Biochemist: The target is a bacterial STAS/SEC14 domain-containing protein, with this sequence: MMKEELVRIDKSKNRIYLYLEGFMDVDRARKLHDAYKEAISQCTPGFTVVTFAEDYKPGTPEVQELLRKMAKMAEHAGCRKVARVVGKTPLGGMQINRIVKSQATYPSRHFATAEEADAYLDSGEDE

The starting minibinder is: SPEREQKGKDLFRELQIMQYMVNDADLKELKIMRGVAEEARDVLGQGHELANYMLRKIEEQRAAL

Structure prediction before any mutation:
Amino acid sequence: MMKEELVRIDKSKNRIYLYLEGFMDVDRARKLHDAYKEAISQCTPGFTVVTFAEDYKPGTPEVQELLRKMAKMAEHAGCRKVARVVGKTPLGGMQINRIVKSQATYPSRHFATAEEADAYLDSGEDE
Amino acid sequence: SPEREQKGKDLFRELQIMQYMVNDADLKELKIMRGVAEEARDVLGQGHELANYMLRKIEEQRAAL
Repeated sequence: MMKEELVRIDKSKNRIYLYLEGFMDVDRARKLHDAYKEAISQCTPGFTVVTFAEDYKPGTPEVQELLRKMAKMAEHAGCRKVARVVGKTPLGGMQINRIVKSQATYPSRHFATAEEADAYLDSGEDE
Repeated sequence: SPEREQKGKDLFRELQIMQYMVNDADLKELKIMRGVAEEARDVLGQGHELANYMLRKIEEQRAAL
């Protein structure tokens, strides 16, 4: 069975790339949570995250809870800031942002492209 | 057209997300939601049940703030 990539690590940047694209059912959300936990363990405090959510479909309450756990886990592990690639679905990005802000204090911003997201995280500025 | 049909599916998905968010929305979020719901109604039809329901919920929440 071919598996869609859930998480990618760029150790040279201390950066995690997290893929929320496509349908997010509970089974996928659990797999994503577990892959993120493992990816975080391979990074050091001060890591950054790019979240791809261009085609994010609405999450049920159970999916939302798993996303809350992921945000809290990242904060506890020392995440410095997050960039989200949101594309065409402003409410999907807004839902994710609300979830993250309820659980974590690291800065996060929304961008139309991965290039902009990486540039924001490369800047080194907080906010 | 196929493009309009896909746009309609995307907007219907946005209306579904809106249902989870509207009761806690602030004025800035409600403005965004209203724009999306109005576009959804334009594309899905003026009698579209979910689009019209969400426009009513948006106004109800706005008035309560």

All structures and binding outcomes here are computed, not measured. What do the binder mutations Y20F and E29S do?

Structural biologist: Predicted affinity falls sharply, and no reliable pose emerges. The binder's Tyr20 only grazes the target, but its Glu29 packs against target Met94 and forms a salt bridge with Arg98. Serine lacks that reach and charge, which may matter, though the mutations aren't separated.

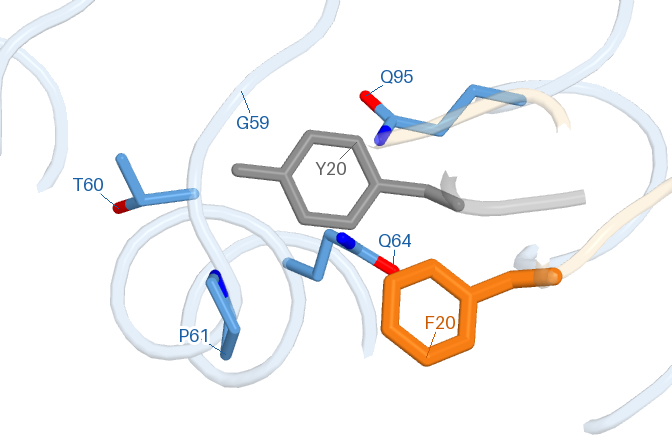
Y20F near target Gly59, Thr60, Pro61, Gln64 and Gln95, with the old side chain gray, the new one orange and target residues blue. Throughout, dashed lines are the polar contacts of just the one model drawn; only those that persist from model to model count as bonds in the text.

Biochemist: What about M21S with M33W?

Structural biologist: There is a large fall in predicted affinity, again without a trustworthy pose. Binder Met21 lies against target Met94, Gln95 and Arg98, while Met33 just brushes the target. Serine gives up nonpolar surface, and tryptophan may be too bulky.

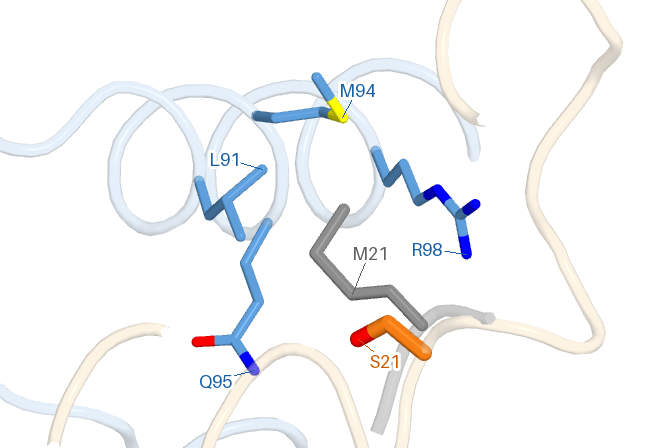
M21S laid onto the earlier pose, with target Leu91, Met94, Gln95 and Arg98.

Biochemist: And M18Y with D24Y?

Structural biologist: Predicted affinity falls steeply, leaving the pose uncertain. In the binder's first helix, Met18 rests on target Leu91 and Asp24 skims Arg98. Rigid rings may fit poorly where a flexible chain and a small acid sit.

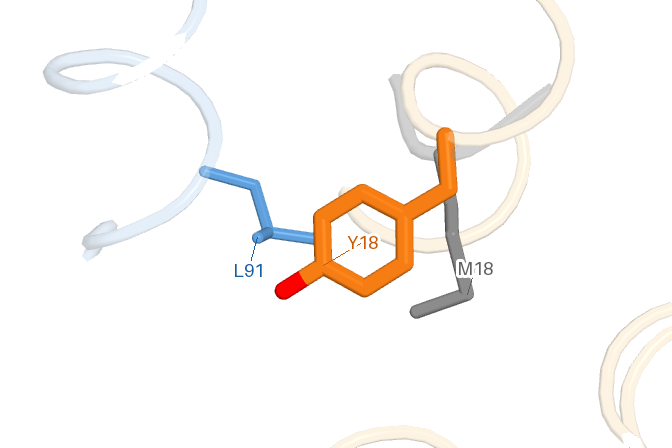
M18Y laid onto the earlier pose, with target Leu91.

Biochemist: How do R13K and Y20N fare?

Structural biologist: Predicted affinity rises greatly, making this the current lead. Binder Arg13 pairs with target Asp55 but sits near the like charge of Lys57. Lys13 instead packs on target Phe23, and Asn20 only grazes Pro61. The binder's Asp10 and Glu14 also reach Phe23, and Glu14 forms a salt bridge with Lys57, while the helix loses some contact with Thr89 and Leu91. Trading repulsion for attraction at Lys57 plausibly helps, but neither mutation can be credited alone.

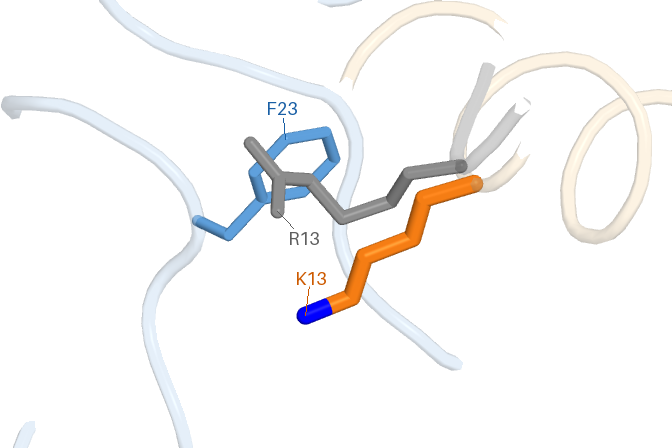
R13K beside target Phe23, with the old binder laid onto the new pose.

Biochemist: What happens with K28E and E49P?

Structural biologist: Predicted affinity rises, and both carry forward into the current lead. These positions, in the binder's second and third helices, make no steady target contact before or after. Binder Ile32 gains packing on target Leu91, but the contacts don't explain how the mutations bring that about.

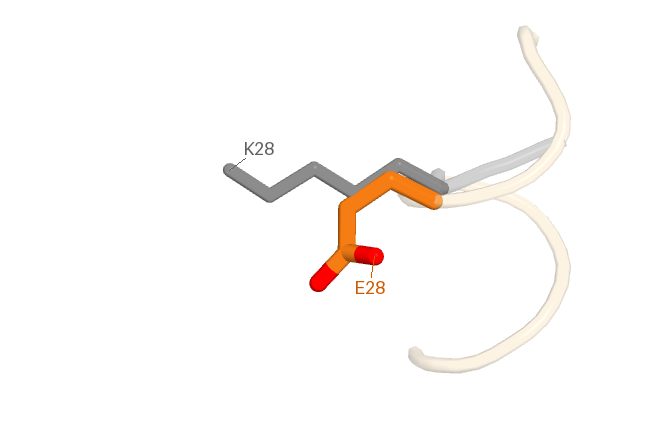
K28E, with no target residue close enough to draw.

Biochemist: What about E14L, D24S and E29I together?

Structural biologist: They bring a large fall in predicted affinity, with no dependable pose. Binder Glu14 and Glu29 form salt bridges with target Lys57 and Arg98 respectively, and Asp24 lies near Arg98. Removing these acids probably spoils the match to the target's positive charges.

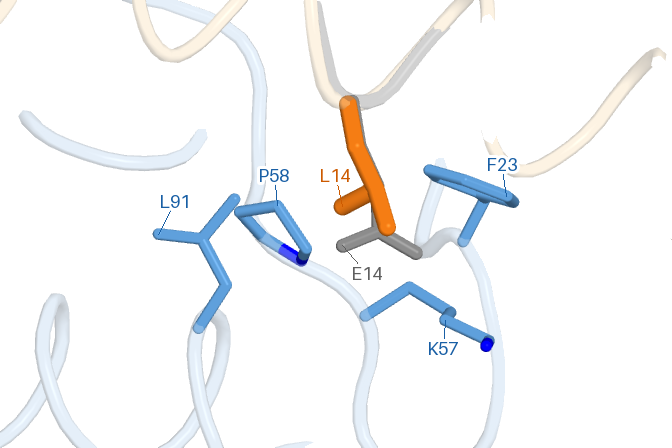
E14L laid onto the earlier pose, with target Phe23, Lys57, Pro58 and Leu91.

Biochemist: And E14K with I17T?

Structural biologist: Predicted affinity falls far below the current lead's, and the pose is unresolved. Lysine would put a positive charge where binder Glu14 pairs with target Lys57. Threonine offers less nonpolar surface where binder Ile17 covers target Phe23, Pro58 and Gly59. Either could hurt.

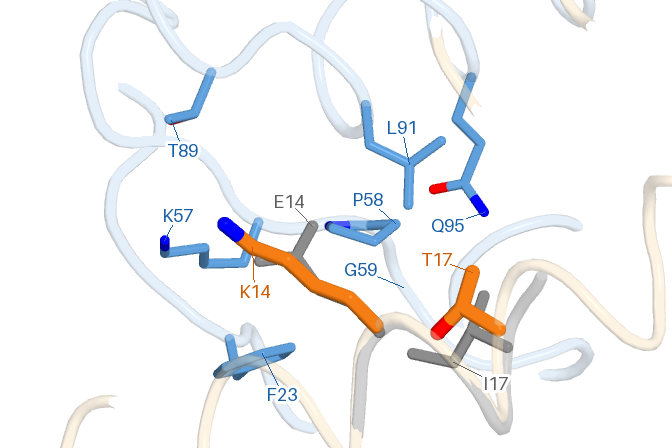
I17T and E14K laid onto the earlier pose, with target Phe23, Lys57, Pro58, Gly59, Thr89, Leu91 and Gln95.

Biochemist: What do F12Y and Q61R do?

Structural biologist: Predicted affinity is essentially unchanged. Neither binder position steadily touches the target with either side chain, and the current lead stays.

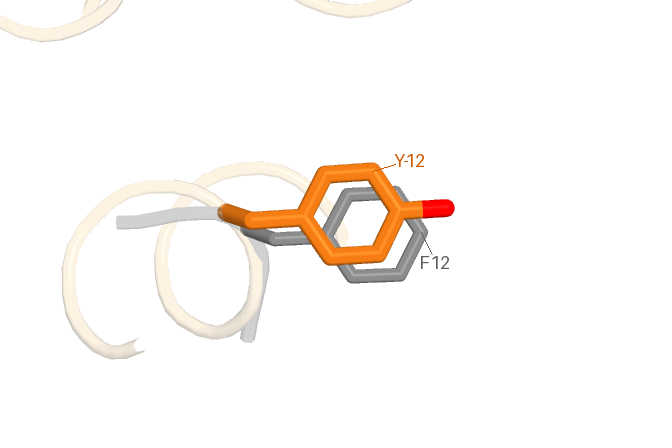
F12Y, with no target residue close enough to draw.

Biochemist: How about M21A, A25L and E29D?

Structural biologist: Predicted affinity rises, so this variant becomes the current lead. Binder Ala21 gives up methionine's packing on target Met94, Gln95 and Arg98. In the binder's loop, however, Leu25 lies against Met94 and Arg98, where alanine hardly reached. Asp29 keeps the Met94 contact but loses the Arg98 salt bridge, which binder Asp24 now makes. Binder Met18 also gains target Pro58. Leucine may take over methionine's packing role, though the mutations can only be judged together.

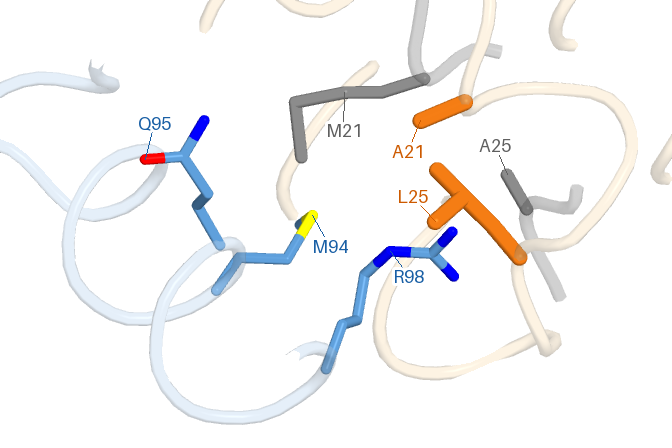
M21A and A25L, with target Met94, Gln95 and Arg98.

Biochemist: What follows from D10E and D24G?

Structural biologist: A steep fall in predicted affinity. Binder Asp10 packs on target Phe23 and Lys57, whereas the longer glutamate only skims Lys57. Gly24 replaces the salt bridge to target Arg98 with a backbone hydrogen bond, and binder Ile17 loses target Gly59. Both ends of the contact patch seem to loosen.

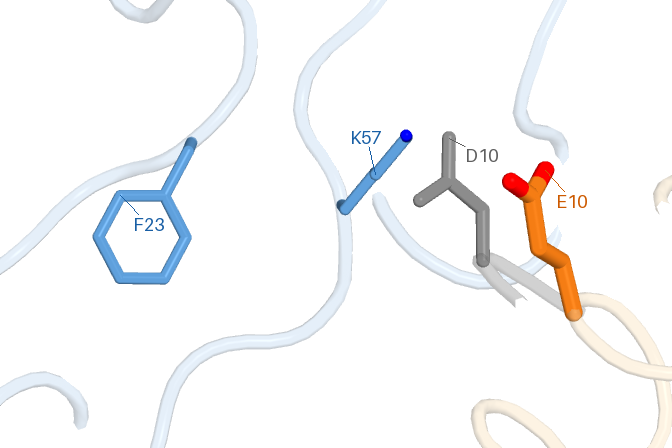
D10E, with target Phe23 and Lys57.

Biochemist: And E14D with M33F?

Structural biologist: Predicted affinity falls heavily, and no convincing pose remains. Binder Glu14 packs on target Phe23, Lys57 and Pro58; aspartate keeps its charge but may be too short. Phenylalanine might also crowd target Leu91, where binder Met33 rests.

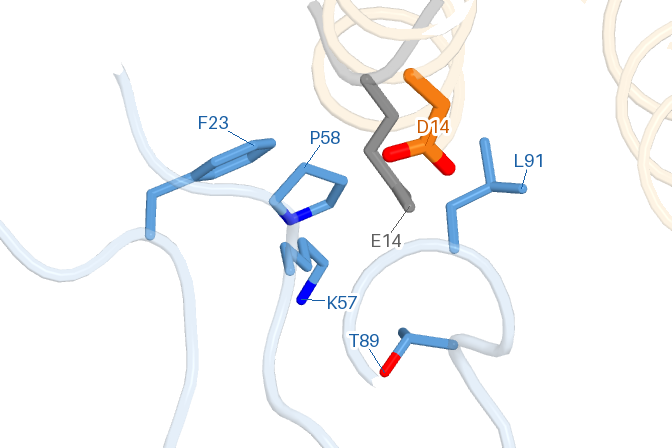
E14D laid onto the earlier pose, with target Phe23, Lys57, Pro58, Thr89 and Leu91.

Biochemist: What about M18F with M33K?

Structural biologist: The fall in predicted affinity is large, with the pose again in doubt. Binder Met18 nestles among target Pro58, Leu91, Met94 and Gln95, a space that may suit a flexible chain better than a ring. Binder Lys33 would bring a charge against the nonpolar target Leu91.

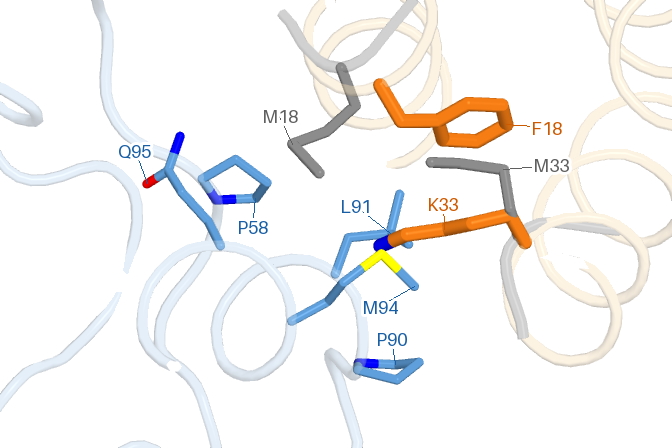
M18F and M33K laid onto the earlier pose, with target Pro58, Pro90, Leu91, Met94 and Gln95.

Biochemist: How do E14M and L25G fare?

Structural biologist: Predicted affinity falls a long way. Binder Met14 keeps target Phe23 and Pro58 and adds Leu91, but loses Lys57, as does binder Asp10. Gly25 has no side chain to cover target Met94 and Arg98. Binder Asp29 gains a salt bridge to Arg98, which apparently cannot compensate.

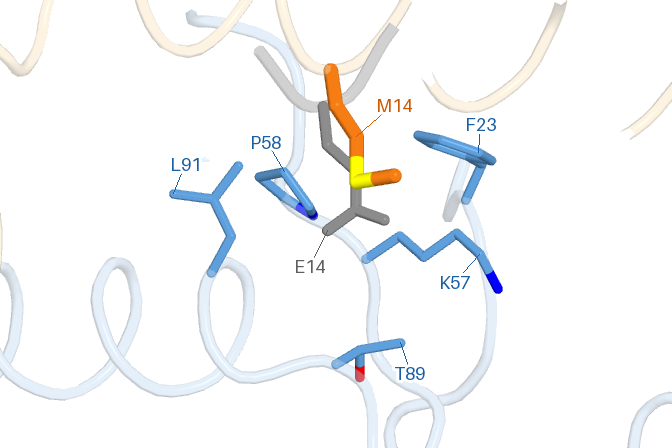
E14M, with target Phe23, Lys57, Pro58, Thr89 and Leu91.

Biochemist: What do I17V and D24E do?

Structural biologist: Predicted affinity falls sharply. The shorter binder Val17 keeps target Pro58 but loses Gly59. Glu24 preserves the salt bridge with target Arg98 and adds a backbone hydrogen bond. A snug fit may matter at both positions, but these contacts hardly explain so large an effect.

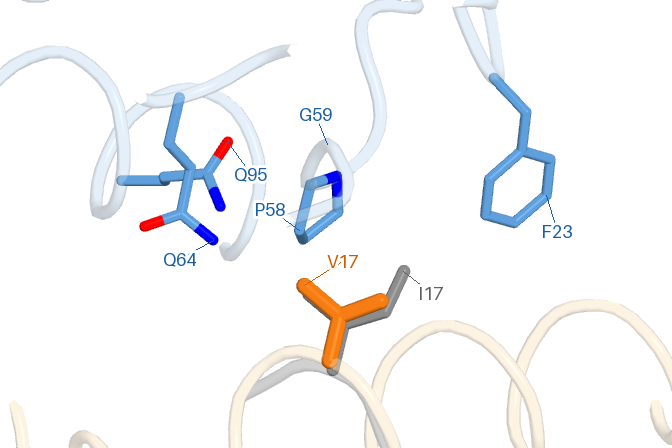
I17V, with target Phe23, Pro58, Gly59, Gln64 and Gln95.

Biochemist: And K13Q with E14D?

Structural biologist: Another large fall in predicted affinity, without a reliable pose. Binder Lys13 and Glu14 both rest on target Phe23, and shorter replacements may not reach it. Both variants containing E14D fare poorly, which casts suspicion on it without isolating it.

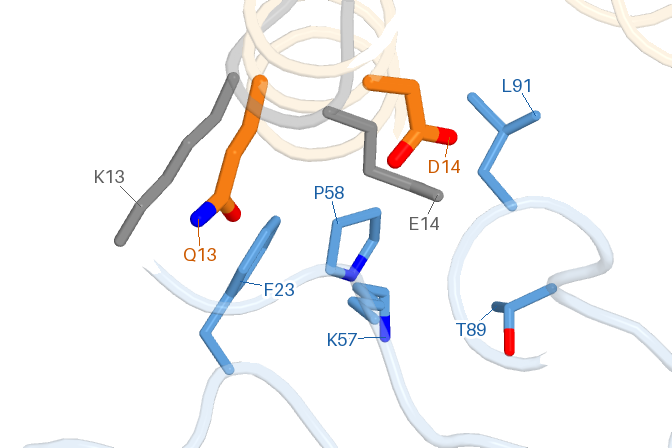
E14D and K13Q laid onto the earlier pose, with target Phe23, Lys57, Pro58, Thr89 and Leu91.

Biochemist: What about K7Y, A21D and L25D?

Structural biologist: Predicted affinity falls steeply, and the binder adopts a different pose. Its Tyr7 packs on target Thr89 and Leu91, where lysine made no steady contact, and Asp21 forms a salt bridge with target Arg98. But Asp25 loses leucine's hold on Met94 and Arg98. New contacts in a shifted pose need not make up for the old ones.

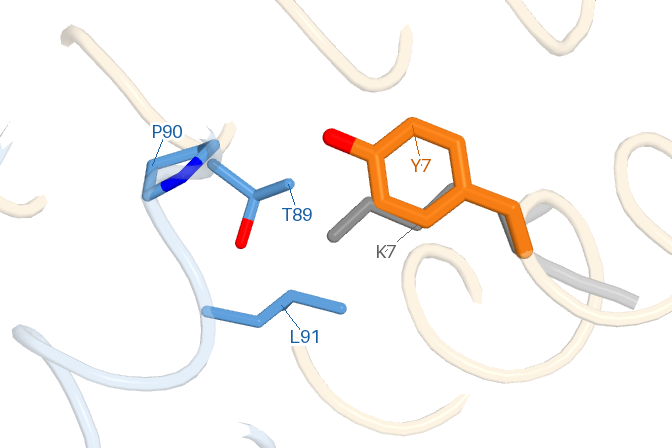
K7Y near target Thr89, Pro90 and Leu91, with the old binder laid onto the new pose.

Biochemist: And L25F with V36M?

Structural biologist: Predicted affinity falls by a wide margin. Binder Phe25 still packs on target Met94 and Arg98, and Met36, like valine, on Leu91. The Arg98 salt bridge passes from binder Asp24 to Asp29. The extra bulk may disturb the fit, though the contacts give no clear cause.

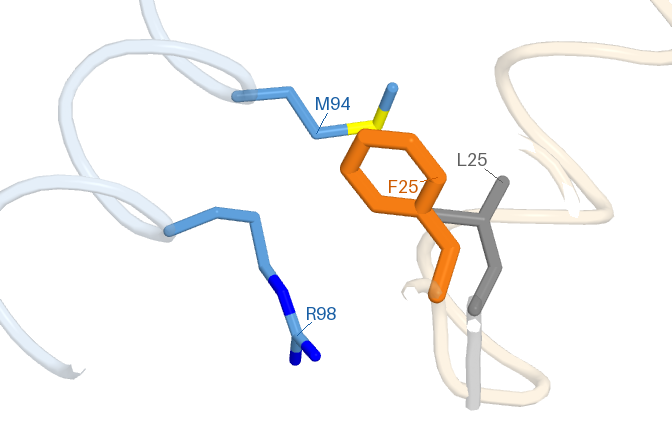
L25F, with target Met94 and Arg98.

Biochemist: Which design is best overall?

Structural biologist: The current lead, carrying R13K, Y20N, M21A, A25L, K28E, E29D and E49P. Its predicted affinity is far above the starting design's, and its interface is modelled with confidence. Its sequence is: SPEREQKGKDLFKELQIMQNAVNDLDLEDLKIMRGVAEEARDVLGQGHPLANYMLRKIEEQRAAL

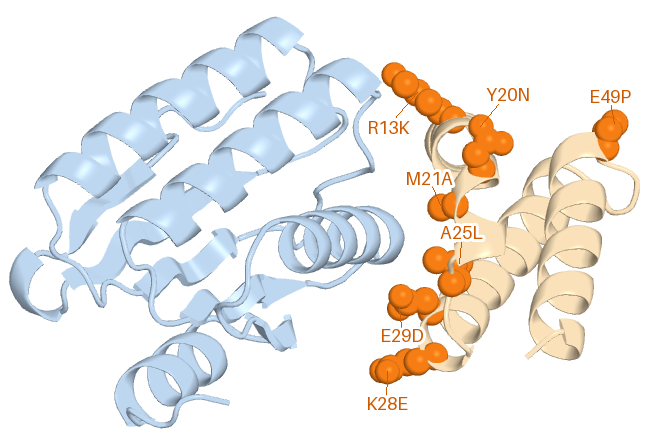
The final complex, with the target pale blue, the binder pale orange and side chains that differ from the start as orange spheres.

Biochemist: So what does this target want from a binder?

Structural biologist: The predictions favor nonpolar packing flanked by acids. At the target loops bearing Phe23 and Lys57 to Gly59, they favor binder Asp10, the long chains of Lys13 and Glu14, and Ile17. Over target Pro90, Leu91 and Met94, they favor aliphatic side chains: flexible Met18 and Met33, with Ile32 and Val36. Around target Met94 and Arg98, they favor binder Leu25 beside a small Ala21, with Asp24 supplying the salt bridge and Asp29 packing alongside.

Because the mutations come in groups, individual preferences remain inferences. Still, the predictions argue against replacing binder Glu14, shortening Ile17, lengthening the acids at 10 and 24, putting aromatic rings at 18, 25 or 33, or swapping nonpolar packing for charge at 25 or 33.